Engineer: The surface this binder covers is a patch of strands and loops, with exposed aromatic side chains and several charged ones, on a DUF2147 domain-containing protein from Bacteroidota.

The target sequence is: MLIISTLLFFVLHATSAQDPIIGQWKTIDDETGKPRSVVEIYKKGDMYYGKVVDMFLEPHEDPDPVCDDCDEDDPRYMQKTMGMEILKGAKKEGDEYVDGKILDPENGKVYSCKLWMEDGQLKLRGYIAFFYRTQTWLKYE

The starting design, a 71-residue minibinder with three helices, is: QDPLDYFKNPRGREIVKRLLKIKEKWRGKDSGNSPEQRKAWKDILEMFEALAEIYADDPEALAMIEKLFGR

Computed backbone of the complex, before any changes:
Amino acid sequence: MLIISTLLFFVLHATSAQDPIIGQWKTIDDETGKPRSVVEIYKKGDMYYGKVVDMFLEPHEDPDPVCDDCDEDDPRYMQKTMGMEILKGAKKEGDEYVDGKILDPENGKVYSCKLWMEDGQLKLRGYIAFFYRTQTWLKYE
Amino acid sequence: QDPLDYFKNPRGREIVKRLLKIKEKWRGKDSGNSPEQRKAWKDILEMFEALAEIYADDPEALAMIEKLFGR
Repeated sequence: MLIISTLLFFVLHATSAQDPIIGQWKTIDDETGKPRSVVEIYKKGDMYYGKVVDMFLEPHEDPDPVCDDCDEDDPRYMQKTMGMEILKGAKKEGDEYVDGKILDPENGKVYSCKLWMEDGQLKLRGYIAFFYRTQTWLKYE
Repeated sequence: QDPLDYFKNPRGREIVKRLLKIKEKWRGKDSGNSPEQRKAWKDILEMFEALAEIYADDPEALAMIEKLFGR
């Protein structure tokens, strides 16, 4: 009993060794303040990626959208947004995940990005050159 | 050498001047999702798209844009 309790204590205490950004995250529409999608973040090799696993579309919207505004040289061009890998290649450096690329499938634009955890929430900072904006993604259970 | 000398098209030069002012205004700032920041995001994206069109065949101008405005 004591040994089992000690092992559980050490497993819980080692939560910082897990990648806290791995999991499913609810994105927020900047205009409405409401959830827009669910993105699942996962690790491939030494890098981190994210794919759309759900969307909260309005009744008048295309129920199965494609990225028709993506660059024609991007393999995601004309592919379904559902299941699309929109976050690519973020690399863990300390407590941050840097040098990622994030695609907005609604306009086909790819931005550099950085991610980190803050107070149990996932922060994603996107860049247009010198200009940046930070979004908060909420844990999706 | 004045960086603006790389931008001979008058419309492109004015866009570069405006972006330099915006860069100074927003240096080191993250205002979140305010209406001002959402408008600025859209305006800045449109300005860089215009510069890419104006200077599509001018690699020296494009290199100077990266030098002035890169992360």

How are substitutions judged?

Analyst: Structures and outcomes alike are computed, with nothing measured in a lab.

Engineer: Could F48Y/F69Q weaken the interaction with the target?

Analyst: Yes, it is predicted to weaken it greatly. Binder F48, in helix 2, rests against target I128, A129 and F130, while F69, in helix 3, touches F130 and shares a backbone hydrogen bond with it. The candidate has no reliable bound structure. Added polarity may suit this greasy patch poorly, but the two effects can't be separated.

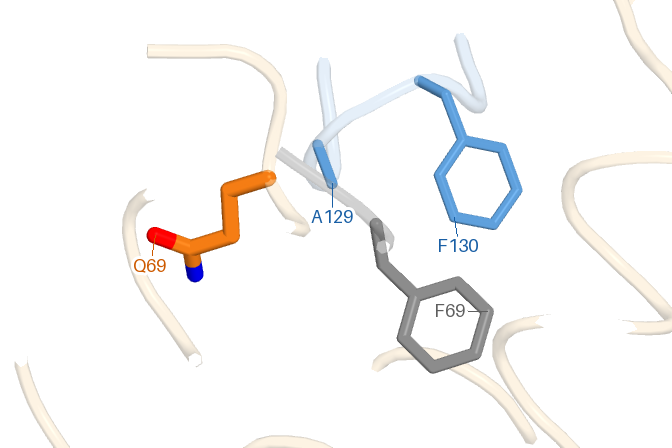
F69Q near target A129 and F130, with the old side chain gray, the new one orange and target residues blue. In every panel, a dashed line is a polar contact in that particular model; a bond that most other predictions lack is treated as absent in the text.

Engineer: Does A40G leave binding intact?

Analyst: No, it impairs predicted binding. A40, in helix 2, only grazes target F131, and glycine makes no lasting contact. Binder L19, I22 and F48 lose target F130, with I22 moving to F131. Glycine's flexibility may unsettle the helix.

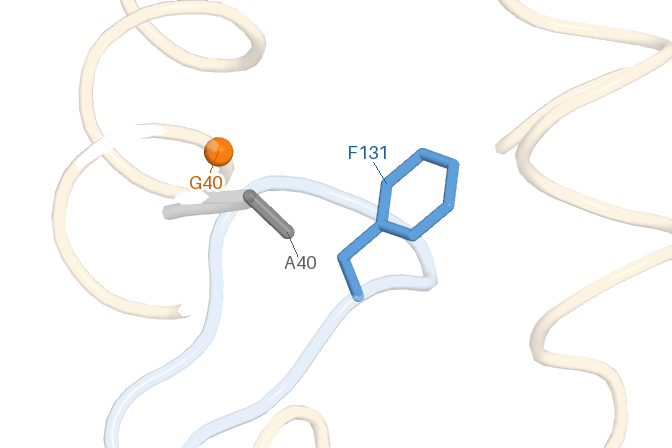
A40G beside target F131.

Engineer: Does N33Y/I44W make the association less stable?

Analyst: Yes, the modelled association is far less stable. Binder loop residue N33 hydrogen-bonds to target D30 and R133, and I44, in helix 2, sits against target I128 and F131. The candidate can't be placed with confidence, so lost hydrogen bonds and crowding are only possible causes.

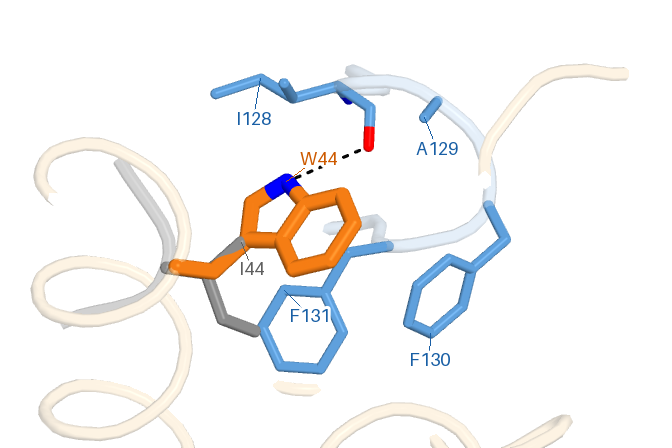
I44W with target I128, A129, F130 and F131.

Engineer: What happens to binding in the W41Y variant?

Analyst: It is expected to go down. From helix 2, W41 spans target Y111, G126, Y127, I128, F131, Y132 and R133. Tyrosine gives up G126, Y127 and Y132, although binder I44 picks up target F130. A single ring seems too small for this site.

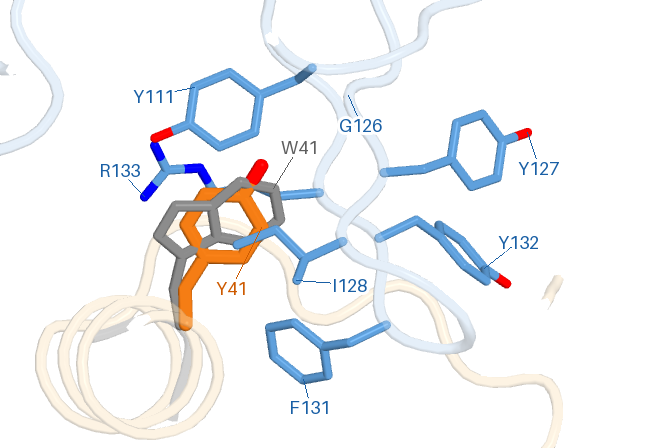
W41Y among target Y111, G126 to I128 and F131 to R133.

Engineer: Is binding impaired by W41V/R71Q?

Analyst: Yes, severely, in the prediction. Valine replaces the broad tryptophan ring, and glutamine replaces the binder's terminal arginine, which lies against target Y127 and A129. No dependable complex emerges. Valine probably covers too little, though R71Q may contribute.

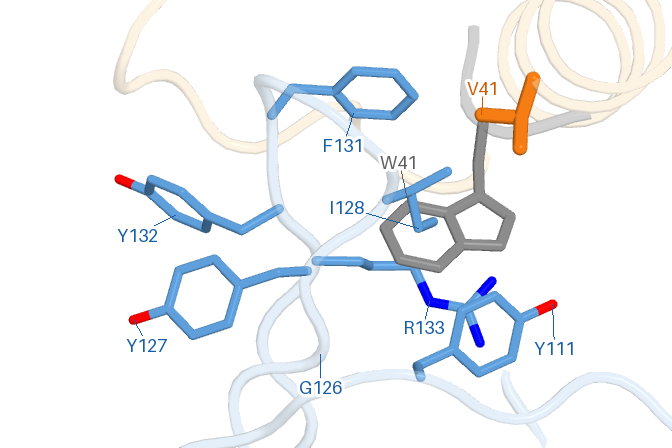
W41V facing target Y111, I128, F131 and R133.

Engineer: With I22F/W41I, is binding tightened or loosened?

Analyst: Greatly loosened, by the look of the prediction. I22, in helix 1, touches target F130, and phenylalanine adds bulk there, while isoleucine removes the flat aromatic face at binder position 41. Either could hurt, and the new contacts are too uncertain to decide.

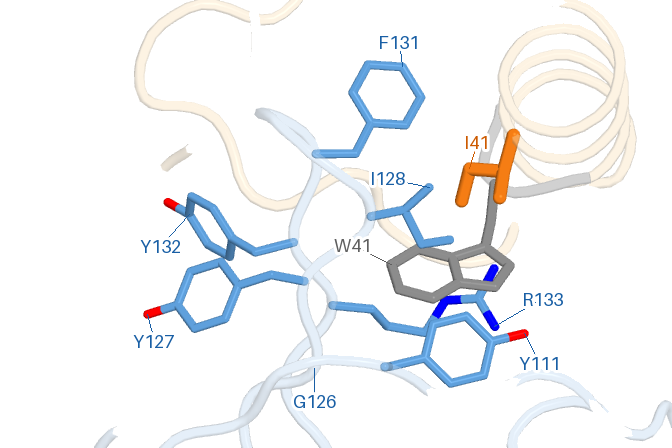
W41I near target Y111, Y127, I128 and Y132.

Engineer: Could W41Y/F48W weaken the interaction?

Analyst: Yes, a large weakening is predicted, with no trustworthy bound arrangement. W41Y alone costs less, which suggests that tryptophan at binder position 48 adds harm, perhaps by crowding target I128, A129 and F130.

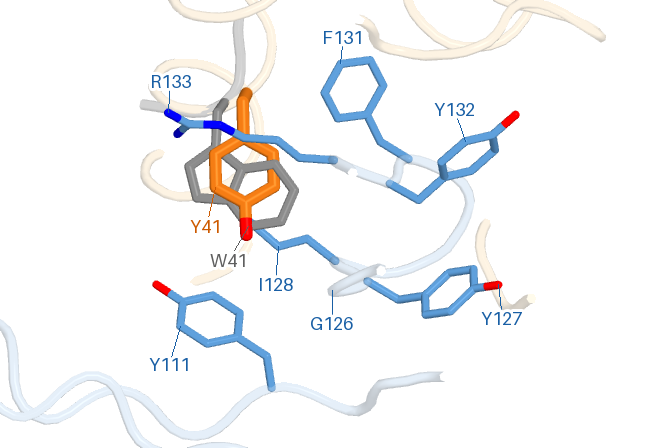
W41Y with target Y111, I128, F131 and Y132.

Engineer: Does K29Q/F48S leave binding intact?

Analyst: No, computed binding falls sharply, and the binder's placement is uncertain. Loop residue K29 hydrogen-bonds to target Y132 through its backbone, which glutamine could also do. Suspicion therefore falls on the small, polar serine replacing F48, though that isn't tested alone.

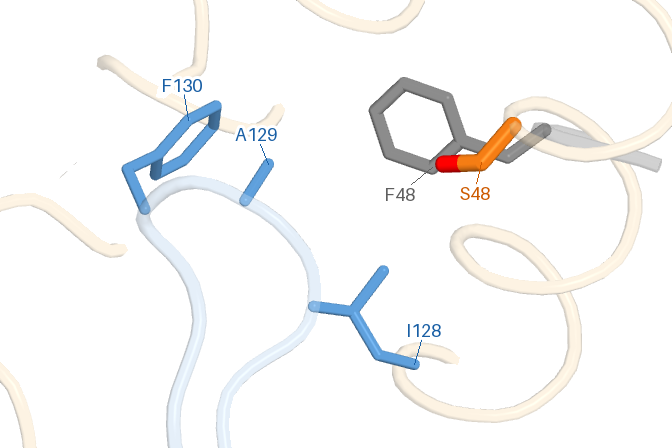
F48S beside target I128, A129 and F130.

Engineer: Does L19W/Q37E make the association less stable?

Analyst: Yes, much less stable, as modelled. L19, in helix 1, touches target F130, while Q37, in helix 2, has no persistent contact. Tryptophan may be too bulky or the added negative charge unfavorable, but there is no reliable complex to inspect.

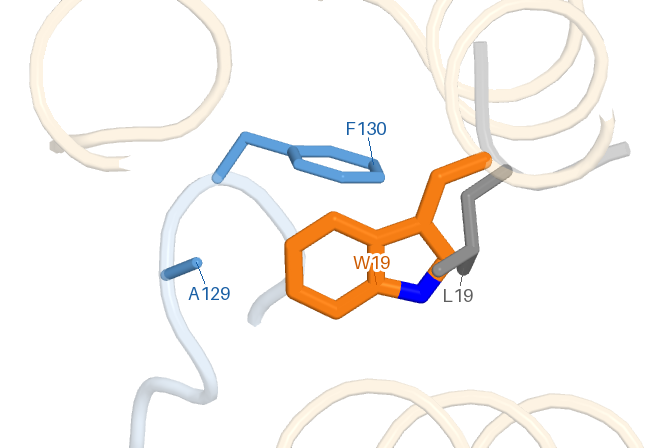
L19W near target A129 and F130.

Engineer: What happens to binding with K23V/R71M?

Analyst: It is predicted to go down. In helix 1, valine keeps K23's contact with target F130 and adds F131. Methionine keeps R71's contact with target A129 but loses Y127. Binder L19 and I22 also leave F130, and W41 leaves target G126, so the losses apparently outweigh the gain.

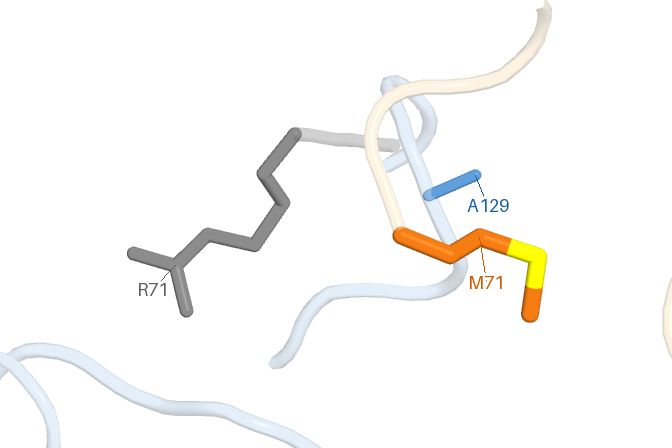
R71M near target A129, with the old binder laid onto the new pose.

Engineer: Is binding impaired by G70V?

Analyst: No, predicted binding is about the same. G70, in the binder's tail, has no stable contact, and valine merely brushes target A129. Binder G28 loses its backbone hydrogen bond to target Y132, and R71 loses target Y127, at little apparent cost. The starting design remains the best design so far.

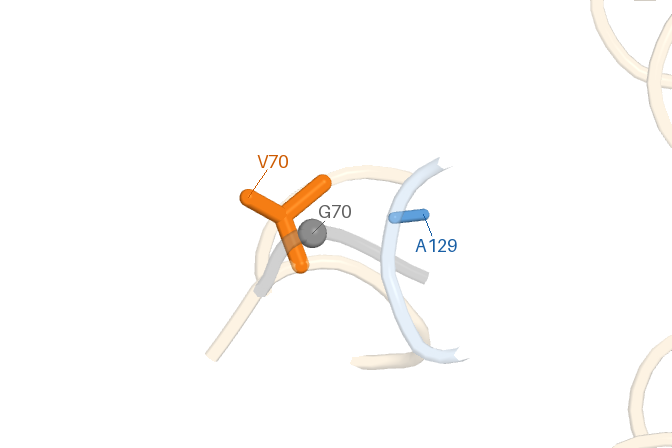
G70V beside target A129.

Engineer: With I22A, is binding tightened or loosened?

Analyst: Tightened, according to the prediction. This helix 1 position switches from target F130 to F131, as do binder L19 and F48, while binder R27 takes up F130. The smaller side chain may let the two target rings settle more comfortably against the helices. I22A is carried forward as the best design so far.

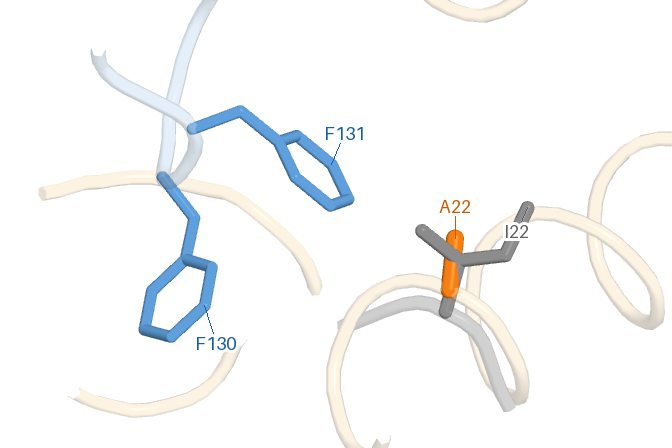
I22A with target F130 and F131.

Engineer: Could adding L45F weaken the interaction?

Analyst: Yes, it is expected to weaken it greatly. In helix 2, both side chains meet target K109, Y111 and I128. Elsewhere, despite some new contacts, binder L19 and A22 lose target F131 and R27 loses F130. The rigid ring may disturb the packing that came with I22A.

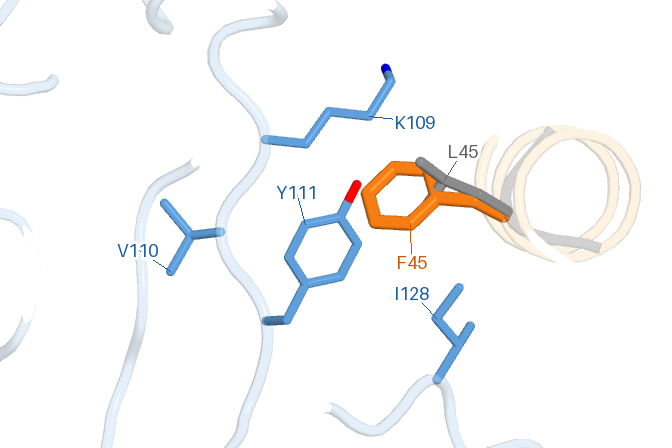
L45F among target K109, V110, Y111 and I128.

Engineer: Does W26Y leave binding intact?

Analyst: No, modelled binding is weaker. Either ring at this helix 1 position touches target F131, but with tyrosine, binder L19 and A22 shift from F131 to F130, and R27 loses F130. Tryptophan's larger face may help hold F131 in place.

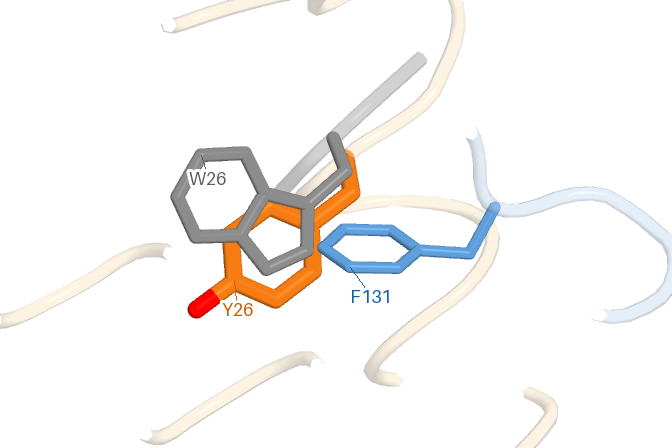
W26Y beside target F131.

Engineer: Does W41L make the association less stable?

Analyst: Yes, far less stable in the prediction. Leucine retains only target I128 and F131 from tryptophan's wide footprint, and binder L19 and A22 lose F131. New backbone hydrogen bonds to target Y132 don't compensate. Hydrophobicity alone seems insufficient at position 41.

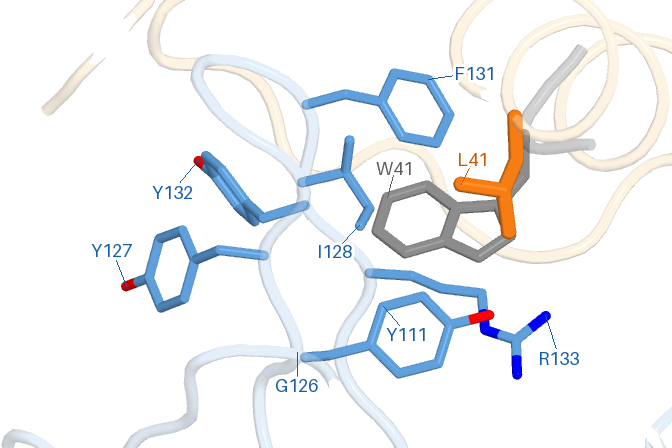
W41L facing target Y111, I128, F131 and R133.

Engineer: What happens to binding in the W26Y/L45M variant?

Analyst: It is predicted to drop steeply. Both positions keep their target partners, but binder L19 and A22 again move from target F131 to F130. The drop exceeds that for W26Y alone, so methionine seems costly in this combination, for reasons the contacts don't reveal.

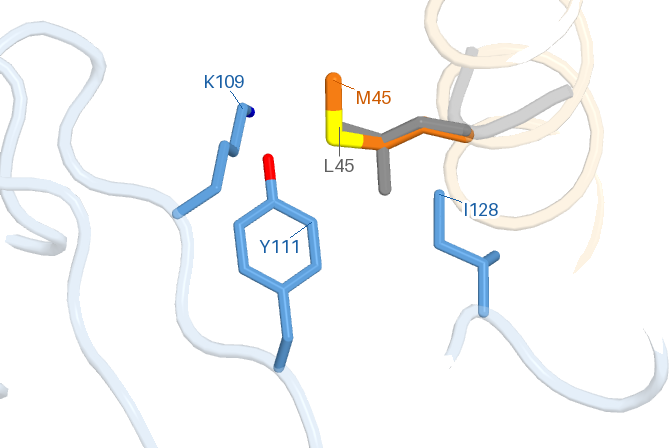
L45M with target K109, Y111 and I128.

Engineer: Is binding impaired by D30Y/R71K?

Analyst: Yes, computed binding is heavily impaired. The binder's loop residue D30 lies along target Y132, R133 and T134, hydrogen-bonding to T134's backbone and side chain. Tyrosine touches F131 and Y132 but loses those bonds. Lysine abandons R71's contacts with target Y127 and A129 and just skims D99 and S112. Both losses could matter, and a salt bridge gained between binder R38 and target E31 doesn't offset them.

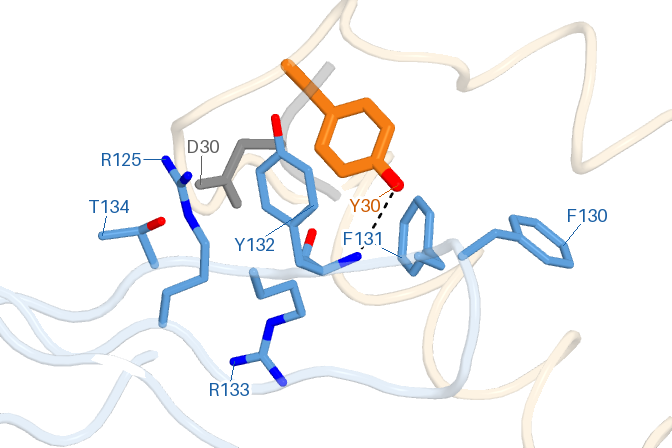
D30Y near target R125 and F130 to T134.

Engineer: With K23Y, is binding tightened or loosened?

Analyst: Loosened, as modelled. Tyrosine touches target F130 as lysine does, but binder R27 loses that ring, and L19 and A22 lose target F131. Extra bulk on helix 1 may disrupt the neighboring fit.

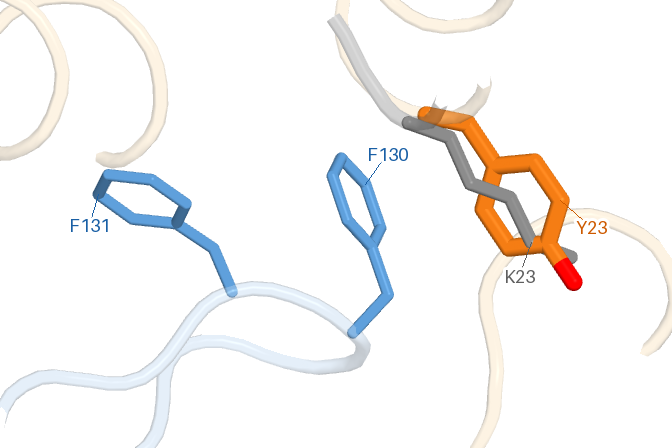
K23Y beside target F130 and F131.

Engineer: Could S31L/L45M weaken the interaction?

Analyst: Unlikely; it is predicted to strengthen it. In the binder's loop, leucine keeps S31's backbone pairing with target Y132, gives up a second hydrogen bond there and the contact with target R133, and gains F131. Binder G28 regains its bond to Y132. Methionine at 45 keeps target Y111 and I128 but leaves K109. Extra nonpolar cover for F131 may explain the gain, though neither substitution is tested alone. Both are kept.

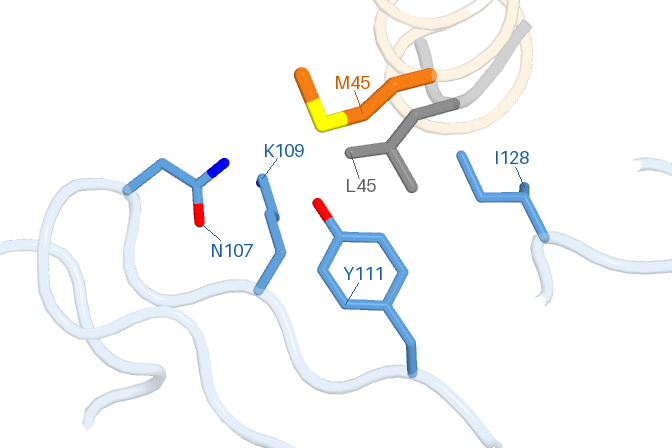
L45M among target N107, K109, Y111 and I128.

Engineer: Which design is best overall?

Analyst: I22A/S31L/L45M, which has a confidently modelled interface and far better predicted binding than the start.

Its sequence is: QDPLDYFKNPRGREIVKRLLKAKEKWRGKDLGNSPEQRKAWKDIMEMFEALAEIYADDPEALAMIEKLFGR

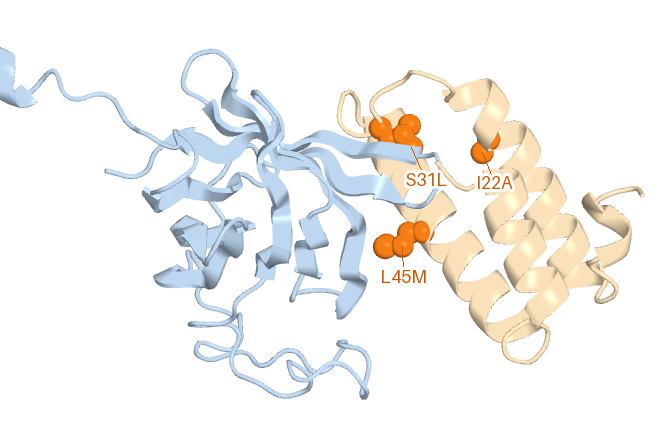
The whole final complex, with the target pale blue, the binder pale orange and side chains that differ from the start as orange spheres.

Engineer: What does this target want from a binder?

Analyst: The predictions favor a close nonpolar fit around target I128, F130 and F131. Binder W41 has the widest footprint, and every candidate replacing it fares worse. Target F131 is surrounded by binder L19, A22, L31, W41, I44 and F48, while K23 and R27 cover F130. The favored choices are a small side chain at 22, tryptophan at 26, phenylalanine at 48, and leucine at 31 paired with methionine at 45.

Around that core, the best design keeps polar anchors: binder D30 with target R125 and T134, binder E49 with target K109, and backbone hydrogen bonds from binder G28 and L31 to target Y132 and from F69 to target F130. Binder R71 lies against target Y127 and A129.

The predictions argue against smaller side chains at 41, glycine at 40, and aromatic rings at 23 or 45. Polar replacements at 48 or 69 and extra bulk at 19, 30, 33, 44 or 48 also look unfavorable, though that evidence comes only from paired substitutions.